# Substitutions in a minibinder against ribosomal protein bS6

A tyrosine on a β-strand, with methionine, leucine and glutamine side chains nearby, marks the binding site on the target, small ribosomal subunit protein bS6 from the PVC group of bacteria. The binder is a 93-residue miniprotein. All structures and binding effects described here, however plausible, are computed rather than measured.

Target sequence: MTSYDAMIILTLPVTEQTLEEKLDKIRAEIEKLGGTVGQITRLGRQSFARPLQKQDAGFYVLITFDMAPAKIVTLRERLKLNQDVFRAQVTLAAATPNEVAQKTVQPAPAKATNPA

Starting design: SKLLKEFEKKKKYILKKAKEYGIKMDVEGDGEPEIEGEGEPNDAHMALIYTLYRLKQYRKAIKKMKSEEAIKFAVMQLARLIREFERMEREEQ

Modelled complex:
Amino acid sequence: MTSYDAMIILTLPVTEQTLEEKLDKIRAEIEKLGGTVGQITRLGRQSFARPLQKQDAGFYVLITFDMAPAKIVTLRERLKLNQDVFRAQVTLAAATPNEVAQKTVQPAPAKATNPA
Amino acid sequence: SKLLKEFEKKKKYILKKAKEYGIKMDVEGDGEPEIEGEGEPNDAHMALIYTLYRLKQYRKAIKKMKSEEAIKFAVMQLARLIREFERMEREEQ
């Protein structure tokens, strides 16, 4: 199990209810692959400088989760097929030096690209 | 300190790139890490938003912990995130 961050751009429209529905669907996809969802951070709406087809804005979220590294390729493929996801970028989670949240500032055992 | 000066250098660089990409985020405040502005949603753009989010988190952590170890850790992580952003920036060009 390794910690990942997914930066996800959700398609509009997004209301409070539809946002939760879209996030629940993504959470379920992560859980189906044996992952565990941690923090979900709403970063907000940003307009696109040049409208791309039918999309002139998107809603950005950051999802921290744990998953077996072998499943990440499959997760990326499933996110590409998700109609609610305009774009997704999945990377190893950056560690934080937060004493209050953790007794030791150490992520799960990590690949060579893990910050340390 | 030298480490804090290094952190501020990386912060200034990241904020400069964010302005170039049309991304606004208040990394100095204690509020939510909300983005604003107008941009083109490519890999470099998304990597930069992620870097801004982590910059905000590391600044909060340094302020709370007030330790040289925390500052050193944050500087190393930001350096790594900047390198990843720059790699994606080159690939977009």
């Amino acid at each position: 199990m390794t910690s990942y961050d997914a930066m996800i751009i959700l398609t509009l429209p997004v209301t409070e209810q539809t946002l939760e529905e879209k996030l629940d669907k993504i959470r379920a996809e992560i859980e189906k692959l044996g992952g565990t969802v941690g923090q979900i951070t709403r970063l907000g709406r940003q307009s696109f400088a040049r409208p791309l087809q039918k999309q002139d804005a998107g809603f950005y979220v950051l999802i921290t989760f744990d998953m077996a590294p072998a499943k990440i390729v499959t997760l990326r493929e499933r996110l590409k097929l998700n109609q609610d996801v305009f774009r997704a970028q999945v990377t190893l989670a950056a560690a934080t030096p937060n004493e209050v949240a953790q007794k030791t500032v150490q992520p799960a055992p990590a690949k060579a690209t893990n910050p340390a | 300190s030298k480490l804090l000066k290094e952190f501020e250098k990386k912060k200034k660089y990241i904020l400069k790139k964010a302005k170039e990409y049309g991304i606004k985020m208040d990394v100095e405040g204690d509020g939510e890490p909300e983005i604003e502005g107008e941009g083109e949603p490519n890999d470099a753009h998304m990597a930069l938003i992620y870097t801004l989010y982590r910059l905000k988190q590391y600044r909060k952590a340094i302020k709370k912990m007030k330790s040289e170890e925390a500052i050193k850790f944050a500087v190393m992580q930001l350096a790594r995130l900047i390198r990843e952003f720059e790699r994606m920036e080159r690939e977009e060009q």

In the starting model, a binder loop spanning Ile35 to Gly39 forms backbone hydrogen bonds with the target's Leu43, Gln46, Ser47 and Ala49. The binder's second helix lies across the target's strands, meeting that tyrosine, Tyr60, along with Met7, Leu62, Arg87 and Gln89. The far end of this helix and the third helix meet the target's loop around Ala94 to Pro97.

## 1. Gln77 to Phe

In silico, Gln77 to Phe should leave affinity about that of the starting design. On the binder's third helix, glutamine only grazes target Ala95, whereas the ring rests against target Ala94, Ala95 and Pro107. Binder Glu36 and Gly37, however, lose backbone hydrogen bonds to target Gln46 and Ser47, which may offset the gain. Gln77 stays.

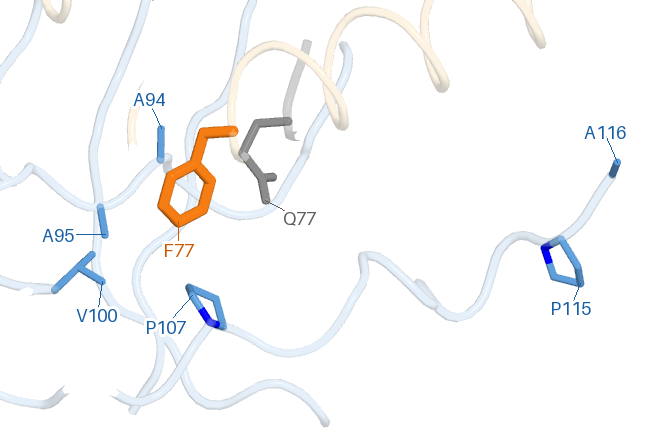
Gln77 to Phe, with the old binder side chain in gray, the new one in orange, and target residues, including Ala94, Ala95 and Pro107, in blue. Throughout, dashed lines are the polar contacts of just the one model drawn; a bond that most other predictions lack is treated as absent in the text.

## 2. Gln77 to Asn

With Gln77 changed to Asn, the mutant is predicted to be a superior binder. The shorter amide makes no lasting contact with the target, although nearby binder Phe73 now reaches target Val100. Any benefit is probably indirect, and the contacts do not establish its cause. This mutant becomes the best design so far.

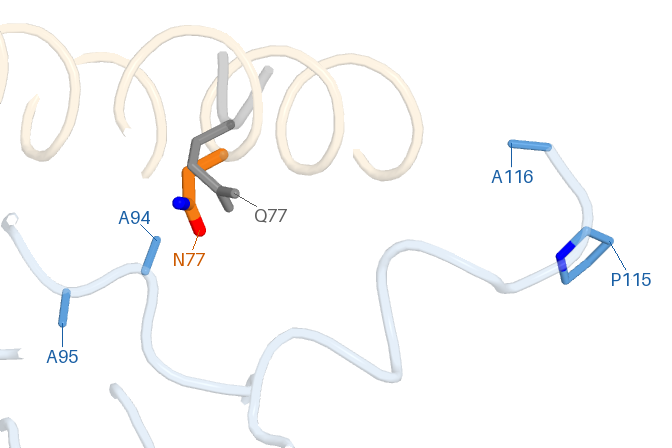
Gln77 to Asn, shown with target Ala94, Ala95, Pro115 and Ala116.

## 3. Leu81 to Glu

Scoring Leu81 to Glu suggests poorer binding. This third-helix leucine sits against target Ala94, which glutamate hardly reaches. Binder Tyr50 and Tyr58 lose hydrogen bonds to the backbone of target Ala94 and Ala95, and binder Arg54 loses its salt bridge to target Asp5. A charge in this nonpolar spot plausibly unsettles the target's loop. Leu81 is retained.

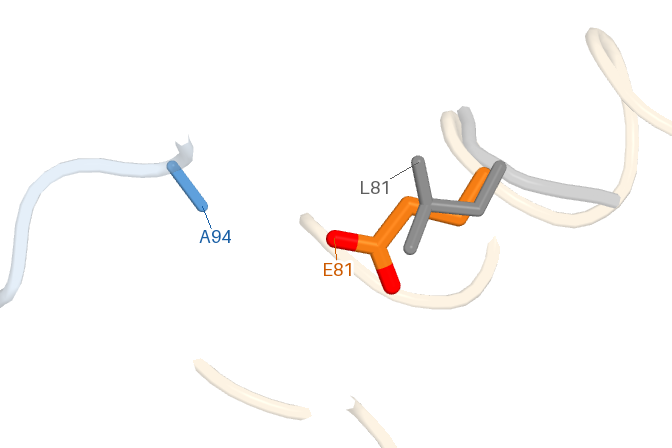
Leu81 to Glu, shown with target Ala94.

## 4. Asn42 to Ser

Computationally, Asn42 to Ser should raise affinity. Both residues, in the binder loop just before the second helix, only brush target Arg87, and binder Pro41 loses its backbone hydrogen bond to that arginine. The contacts do not explain the gain, though serine often caps the start of a helix well. Ser42 joins Asn77 in the best design so far.

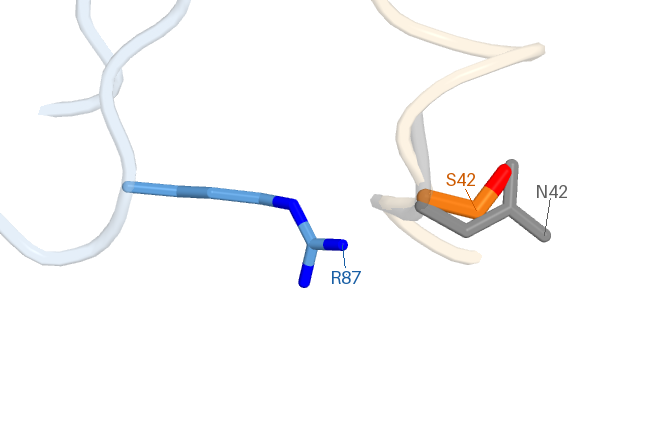
Asn42 to Ser, shown with target Arg87.

## 5. His45 to Gly

With His45 replaced by Gly, the mutant is expected to be an inferior binder. Early in the binder's second helix, histidine hydrogen-bonds to target Gln46 and leans on target Tyr60. Glycine does neither, and binder Gly22 also loses its backbone bond to Gln46. The missing ring and glycine's low helix propensity may both contribute. His45 is kept.

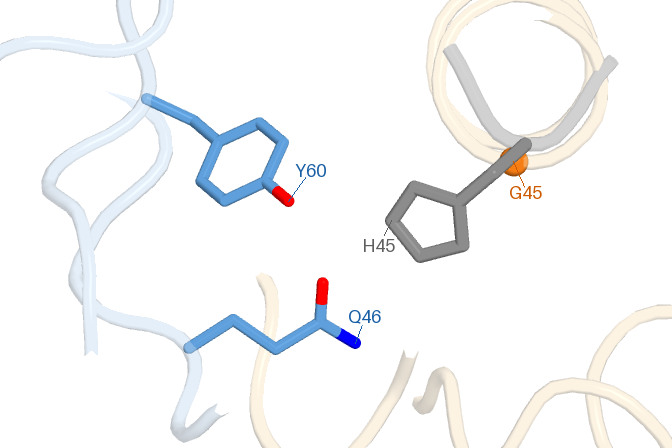
His45 to Gly, shown with target Gln46 and Tyr60.

## 6. Ile49 to Arg

Scoring Ile49 to Arg suggests much poorer binding. From the binder's second helix, isoleucine covers target Met7 and Tyr60. Arginine still meets Tyr60 and hydrogen-bonds to target Gln46, but leaves Met7. Binder Ile35 also loses contact with target Leu43 and Tyr60, including its backbone pairing with Leu43. A long, charged side chain apparently disrupts this hydrophobic cluster, and new hydrogen bonds do not compensate. Ile49 stays.

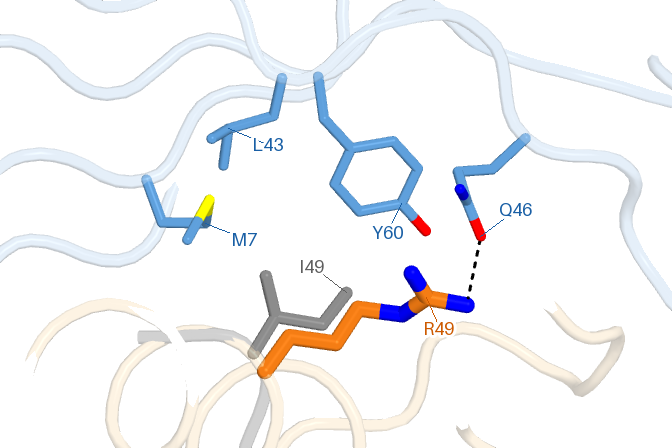
Ile49 to Arg, shown with target Met7, Leu43, Gln46 and Tyr60.

## 7. Asn77 to Arg

In silico, Asn77 to Arg should not appreciably alter affinity. Neither binder side chain engages the target steadily. Since a long, charged residue does about as well as asparagine, small size alone is unlikely to explain the earlier gain here. Asn77 remains.

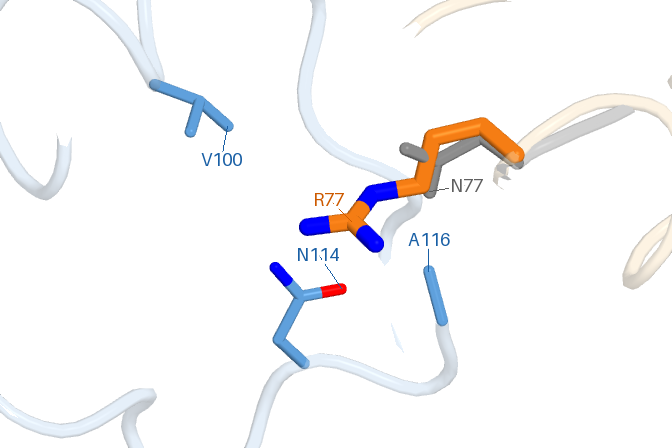
Asn77 to Arg, with the old binder laid onto the new pose, shown with target Val100, Asn114 and Ala116.

## 8. Glu84 to Arg

With Glu84 changed to Arg, the mutant is predicted to be a roughly equivalent binder. The third-helix glutamate has no stable target partner, while arginine hydrogen-bonds to target Gln89 and lies against Thr91. The cost of ordering a flexible side chain may cancel these additions. The substitution is not adopted.

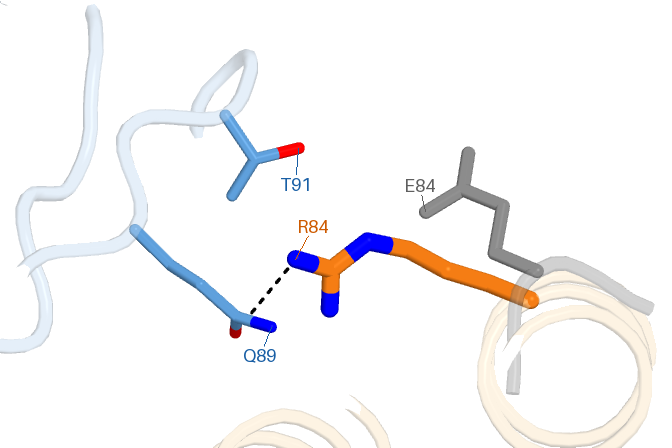
Glu84 to Arg, shown with target Gln89 and Thr91.

## 9. Ala74 to Val

Scoring Ala74 to Val suggests essentially unchanged binding. Alanine, on the binder's third helix, has no persistent target contact, and valine just skims target Val100, probably burying too little surface to matter. Binder Ala47 loses its backbone hydrogen bond to target Gln89 without an evident net penalty. Ala74 is kept.

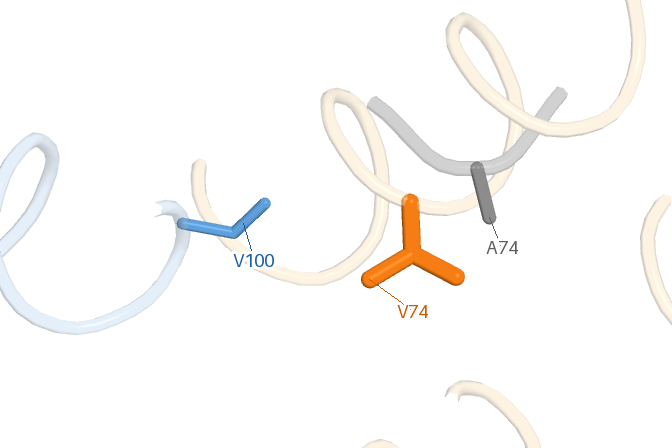
Ala74 to Val, shown with target Val100.

## 10. Pro41 to Ile

In the model, Pro41 to Ile should leave affinity about the same. This binder loop proline nestles among target Phe48, Leu52 and Phe86, and isoleucine keeps only Phe48. Binder Ile35 gains contact with target Arg45, while binder His45 and Leu81 ease away from target Tyr60 and Ala94. The patch seems to tolerate either nonpolar residue. Pro41 stays.

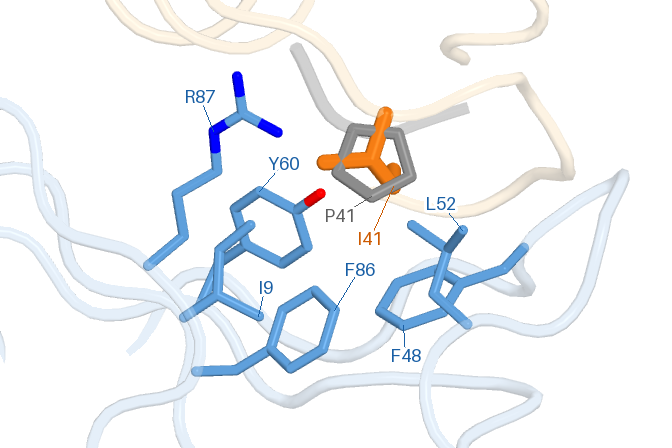
Pro41 to Ile, shown with target residues including Phe48, Leu52 and Phe86.

## 11. Ile23 to Tyr

With Tyr installed in place of Ile23, the mutant is predicted to be a far inferior binder. Either loop residue makes only glancing contact with target Gln46. However, binder Gly22 and Gly37 lose backbone hydrogen bonds to target Gln46 and Ser47, and binder Ile35 leaves target Tyr60. The bulky ring may distort the binder loops that grip this strand. Ile23 is retained.

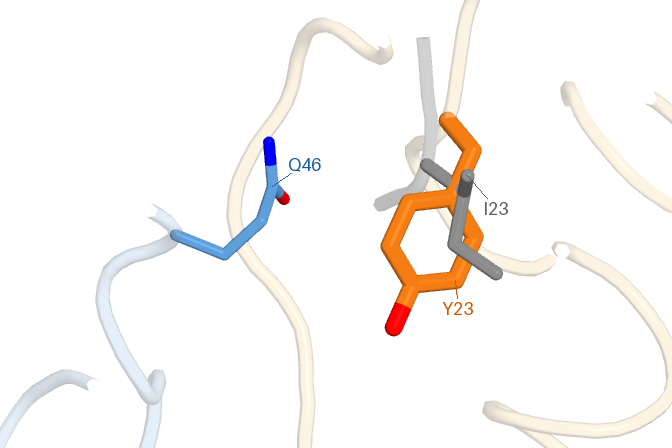
Ile23 to Tyr, shown with target Gln46.

## 12. Arg54 to Ile

Scoring Arg54 to Ile suggests little change in binding. This second-helix arginine forms a salt bridge with target Asp5, and both touches target Ala94 and hydrogen-bonds to its backbone. Isoleucine keeps only the nonpolar contact, and binder Leu81 slips off Ala94. The polar bonds appear to add little, perhaps because water competes for them. Arg54 stays.

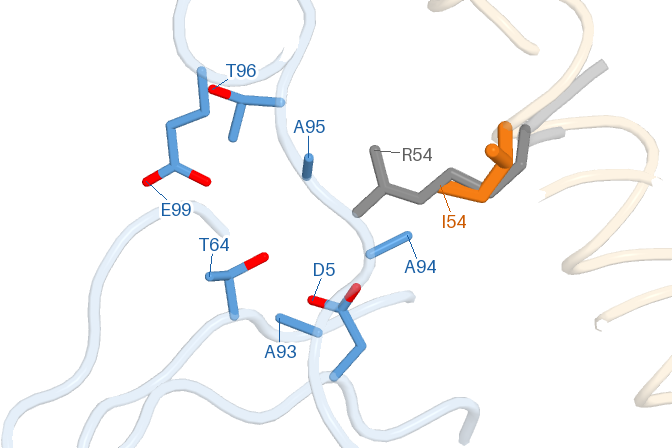
Arg54 to Ile, shown with target residues including Asp5 and Ala94.

## 13. Tyr58 to Val

In silico, Tyr58 to Val should lower affinity. Late in the binder's second helix, tyrosine hydrogen-bonds to the backbone of target Ala95 and lies against Ala95 and Pro97. Valine is too short for these contacts and has no hydroxyl. Binder Ala70 and Ala74 now meet Pro97, but apparently cannot replace the ring. Tyr58 is kept.

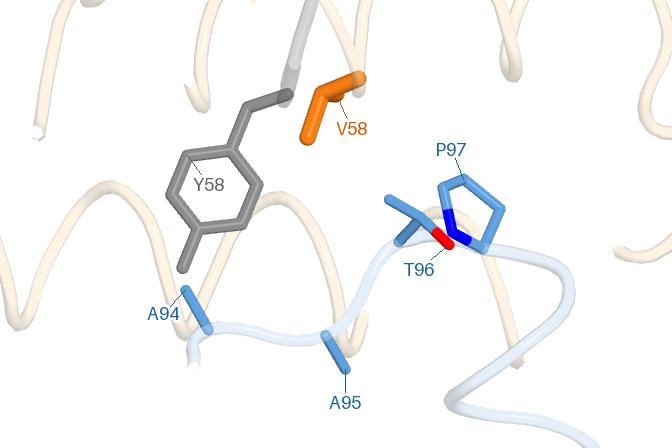
Tyr58 to Val, shown with target Ala94, Ala95, Thr96 and Pro97.

## 14. Arg54 to Gln

With Arg54 changed to Gln, the mutant is expected to be a comparable binder. Like isoleucine, glutamine stays against target Ala94 but lacks the bonds to its backbone and to target Asp5, and binder Leu81 again loses Ala94. Both uncharged replacements thus suggest that the salt bridge is dispensable. Arg54 remains.

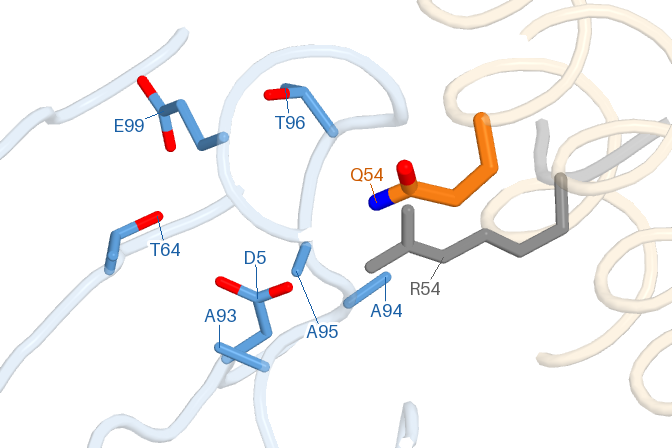
Arg54 to Gln, shown with target residues including Asp5 and Ala94.

## 15. Ala47 to Tyr

Scoring Ala47 to Tyr suggests better binding. This second-helix position keeps its backbone hydrogen bond to target Gln89, and the new ring spreads over Gln89 and Thr91, which alanine leaves uncovered. The added surface plausibly outweighs a lost contact between binder Tyr50 and target Met7. Tyr47 enters the best design so far, alongside Ser42 and Asn77.

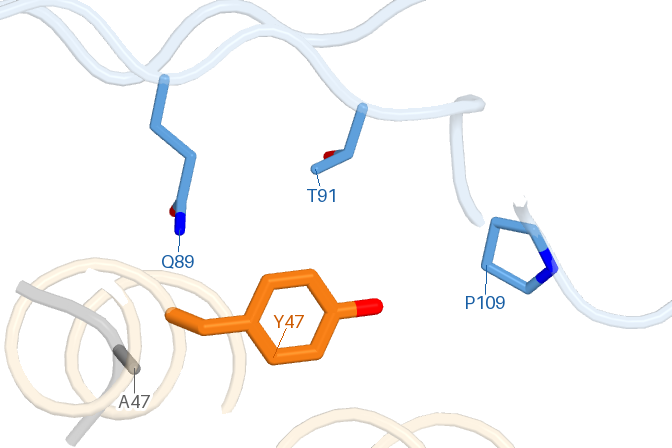
Ala47 to Tyr, shown with target Gln89, Thr91 and Pro109.

## 16. Glu40 to Asn

Computationally, Glu40 to Asn should leave affinity much as it is. The binder loop's glutamate forms a salt bridge with target Arg50. Asparagine instead hydrogen-bonds to the backbone of target Ala49 and Arg50 and rests against Ala49, seemingly an even trade. Glu40 is retained.

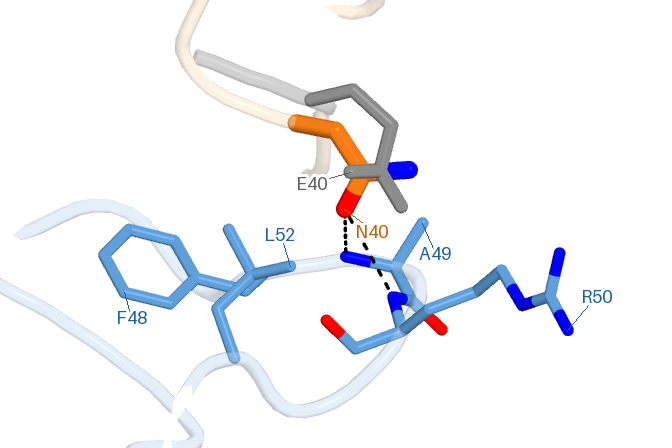
Glu40 to Asn, shown with target Phe48, Ala49, Arg50 and Leu52.

## 17. Tyr47 to His

With Tyr47 replaced by His, the mutant is predicted to be an inferior binder. The backbone bond to target Gln89 survives, but the smaller, more polar ring no longer covers Gln89 and Thr91. Binder Gly22 and Gly37 also lose hydrogen bonds to target Gln46 and Ser47. As with alanine, insufficient coverage is a likely cause. Tyr47 stays.

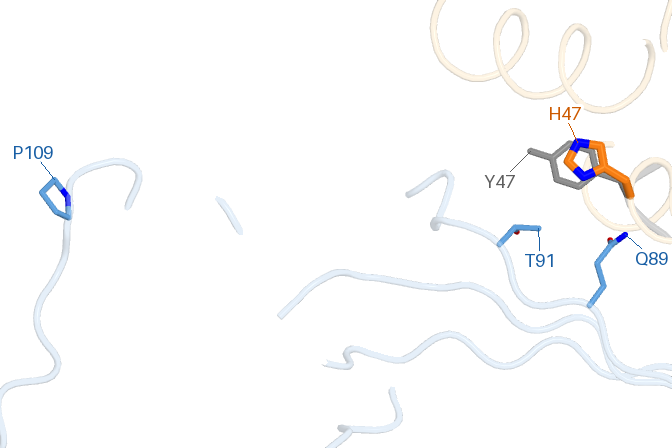
Tyr47 to His, shown with target Gln89, Thr91 and Pro109.

## 18. Glu84 to Asp

Scoring Glu84 to Asp suggests about the same binding. Neither acidic side chain holds a target contact. Together with the arginine mutant, this implies that the binder position is fairly indifferent to length and charge. Glu84 is kept.

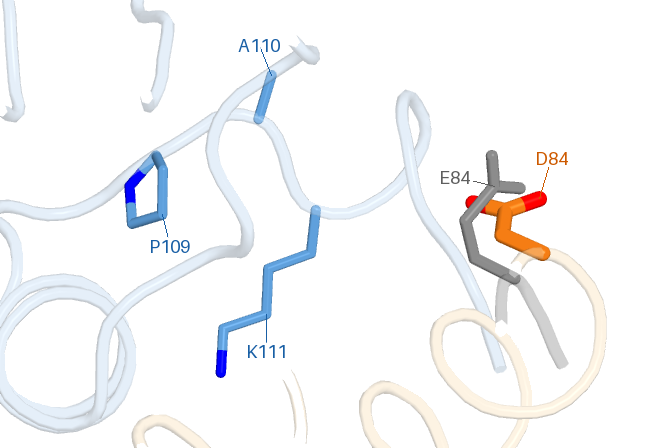
Glu84 to Asp, shown with target Pro109, Ala110 and Lys111.

## The final design and what the target favors

The best design overall combines Asn42 to Ser, Ala47 to Tyr and Gln77 to Asn. It is predicted to bind far better than the starting design, and its interface is modelled with confidence.

Final design: SKLLKEFEKKKKYILKKAKEYGIKMDVEGDGEPEIEGEGEPSDAHMYLIYTLYRLKQYRKAIKKMKSEEAIKFAVMNLARLIREFERMEREEQ

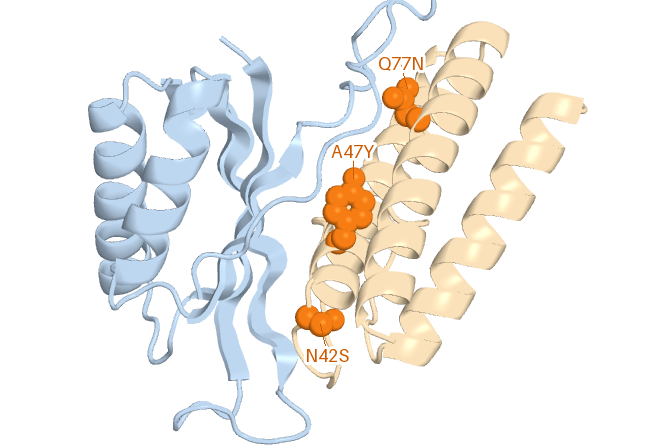
The whole final complex, with the target in pale blue, the binder in pale orange and the side chains that differ from the start as orange spheres.

The predictions favor a binder that pairs its backbone with the target's Leu43 to Ala49 stretch and covers the adjacent strands with a helix. On that helix, they favor nonpolar Ile49 against target Met7 and Tyr60, and His45, which meets target Tyr60 and bonds to Gln46. They also favor a large ring, Tyr47, over target Gln89 and Thr91. At the target's Ala94 to Pro97 loop, binder Tyr58 offers both a ring and a hydrogen bond, and nonpolar Leu81 is preferred to glutamate. Binder Asp43, Met46 and Tyr50 also line the interface but are untested.

Ser42 and Asn77 in the binder are favored for reasons the contacts leave unclear. Binder positions 40, 41, 54, 74 and 84 tolerate the replacements tried, even where a salt bridge is lost. The predictions argue against arginine at binder position 49, glutamate at 81, smaller side chains at 45, 47 and 58, and a bulky ring at 23, where a residue with almost no target contact appears to support the loops that hold the target's strand.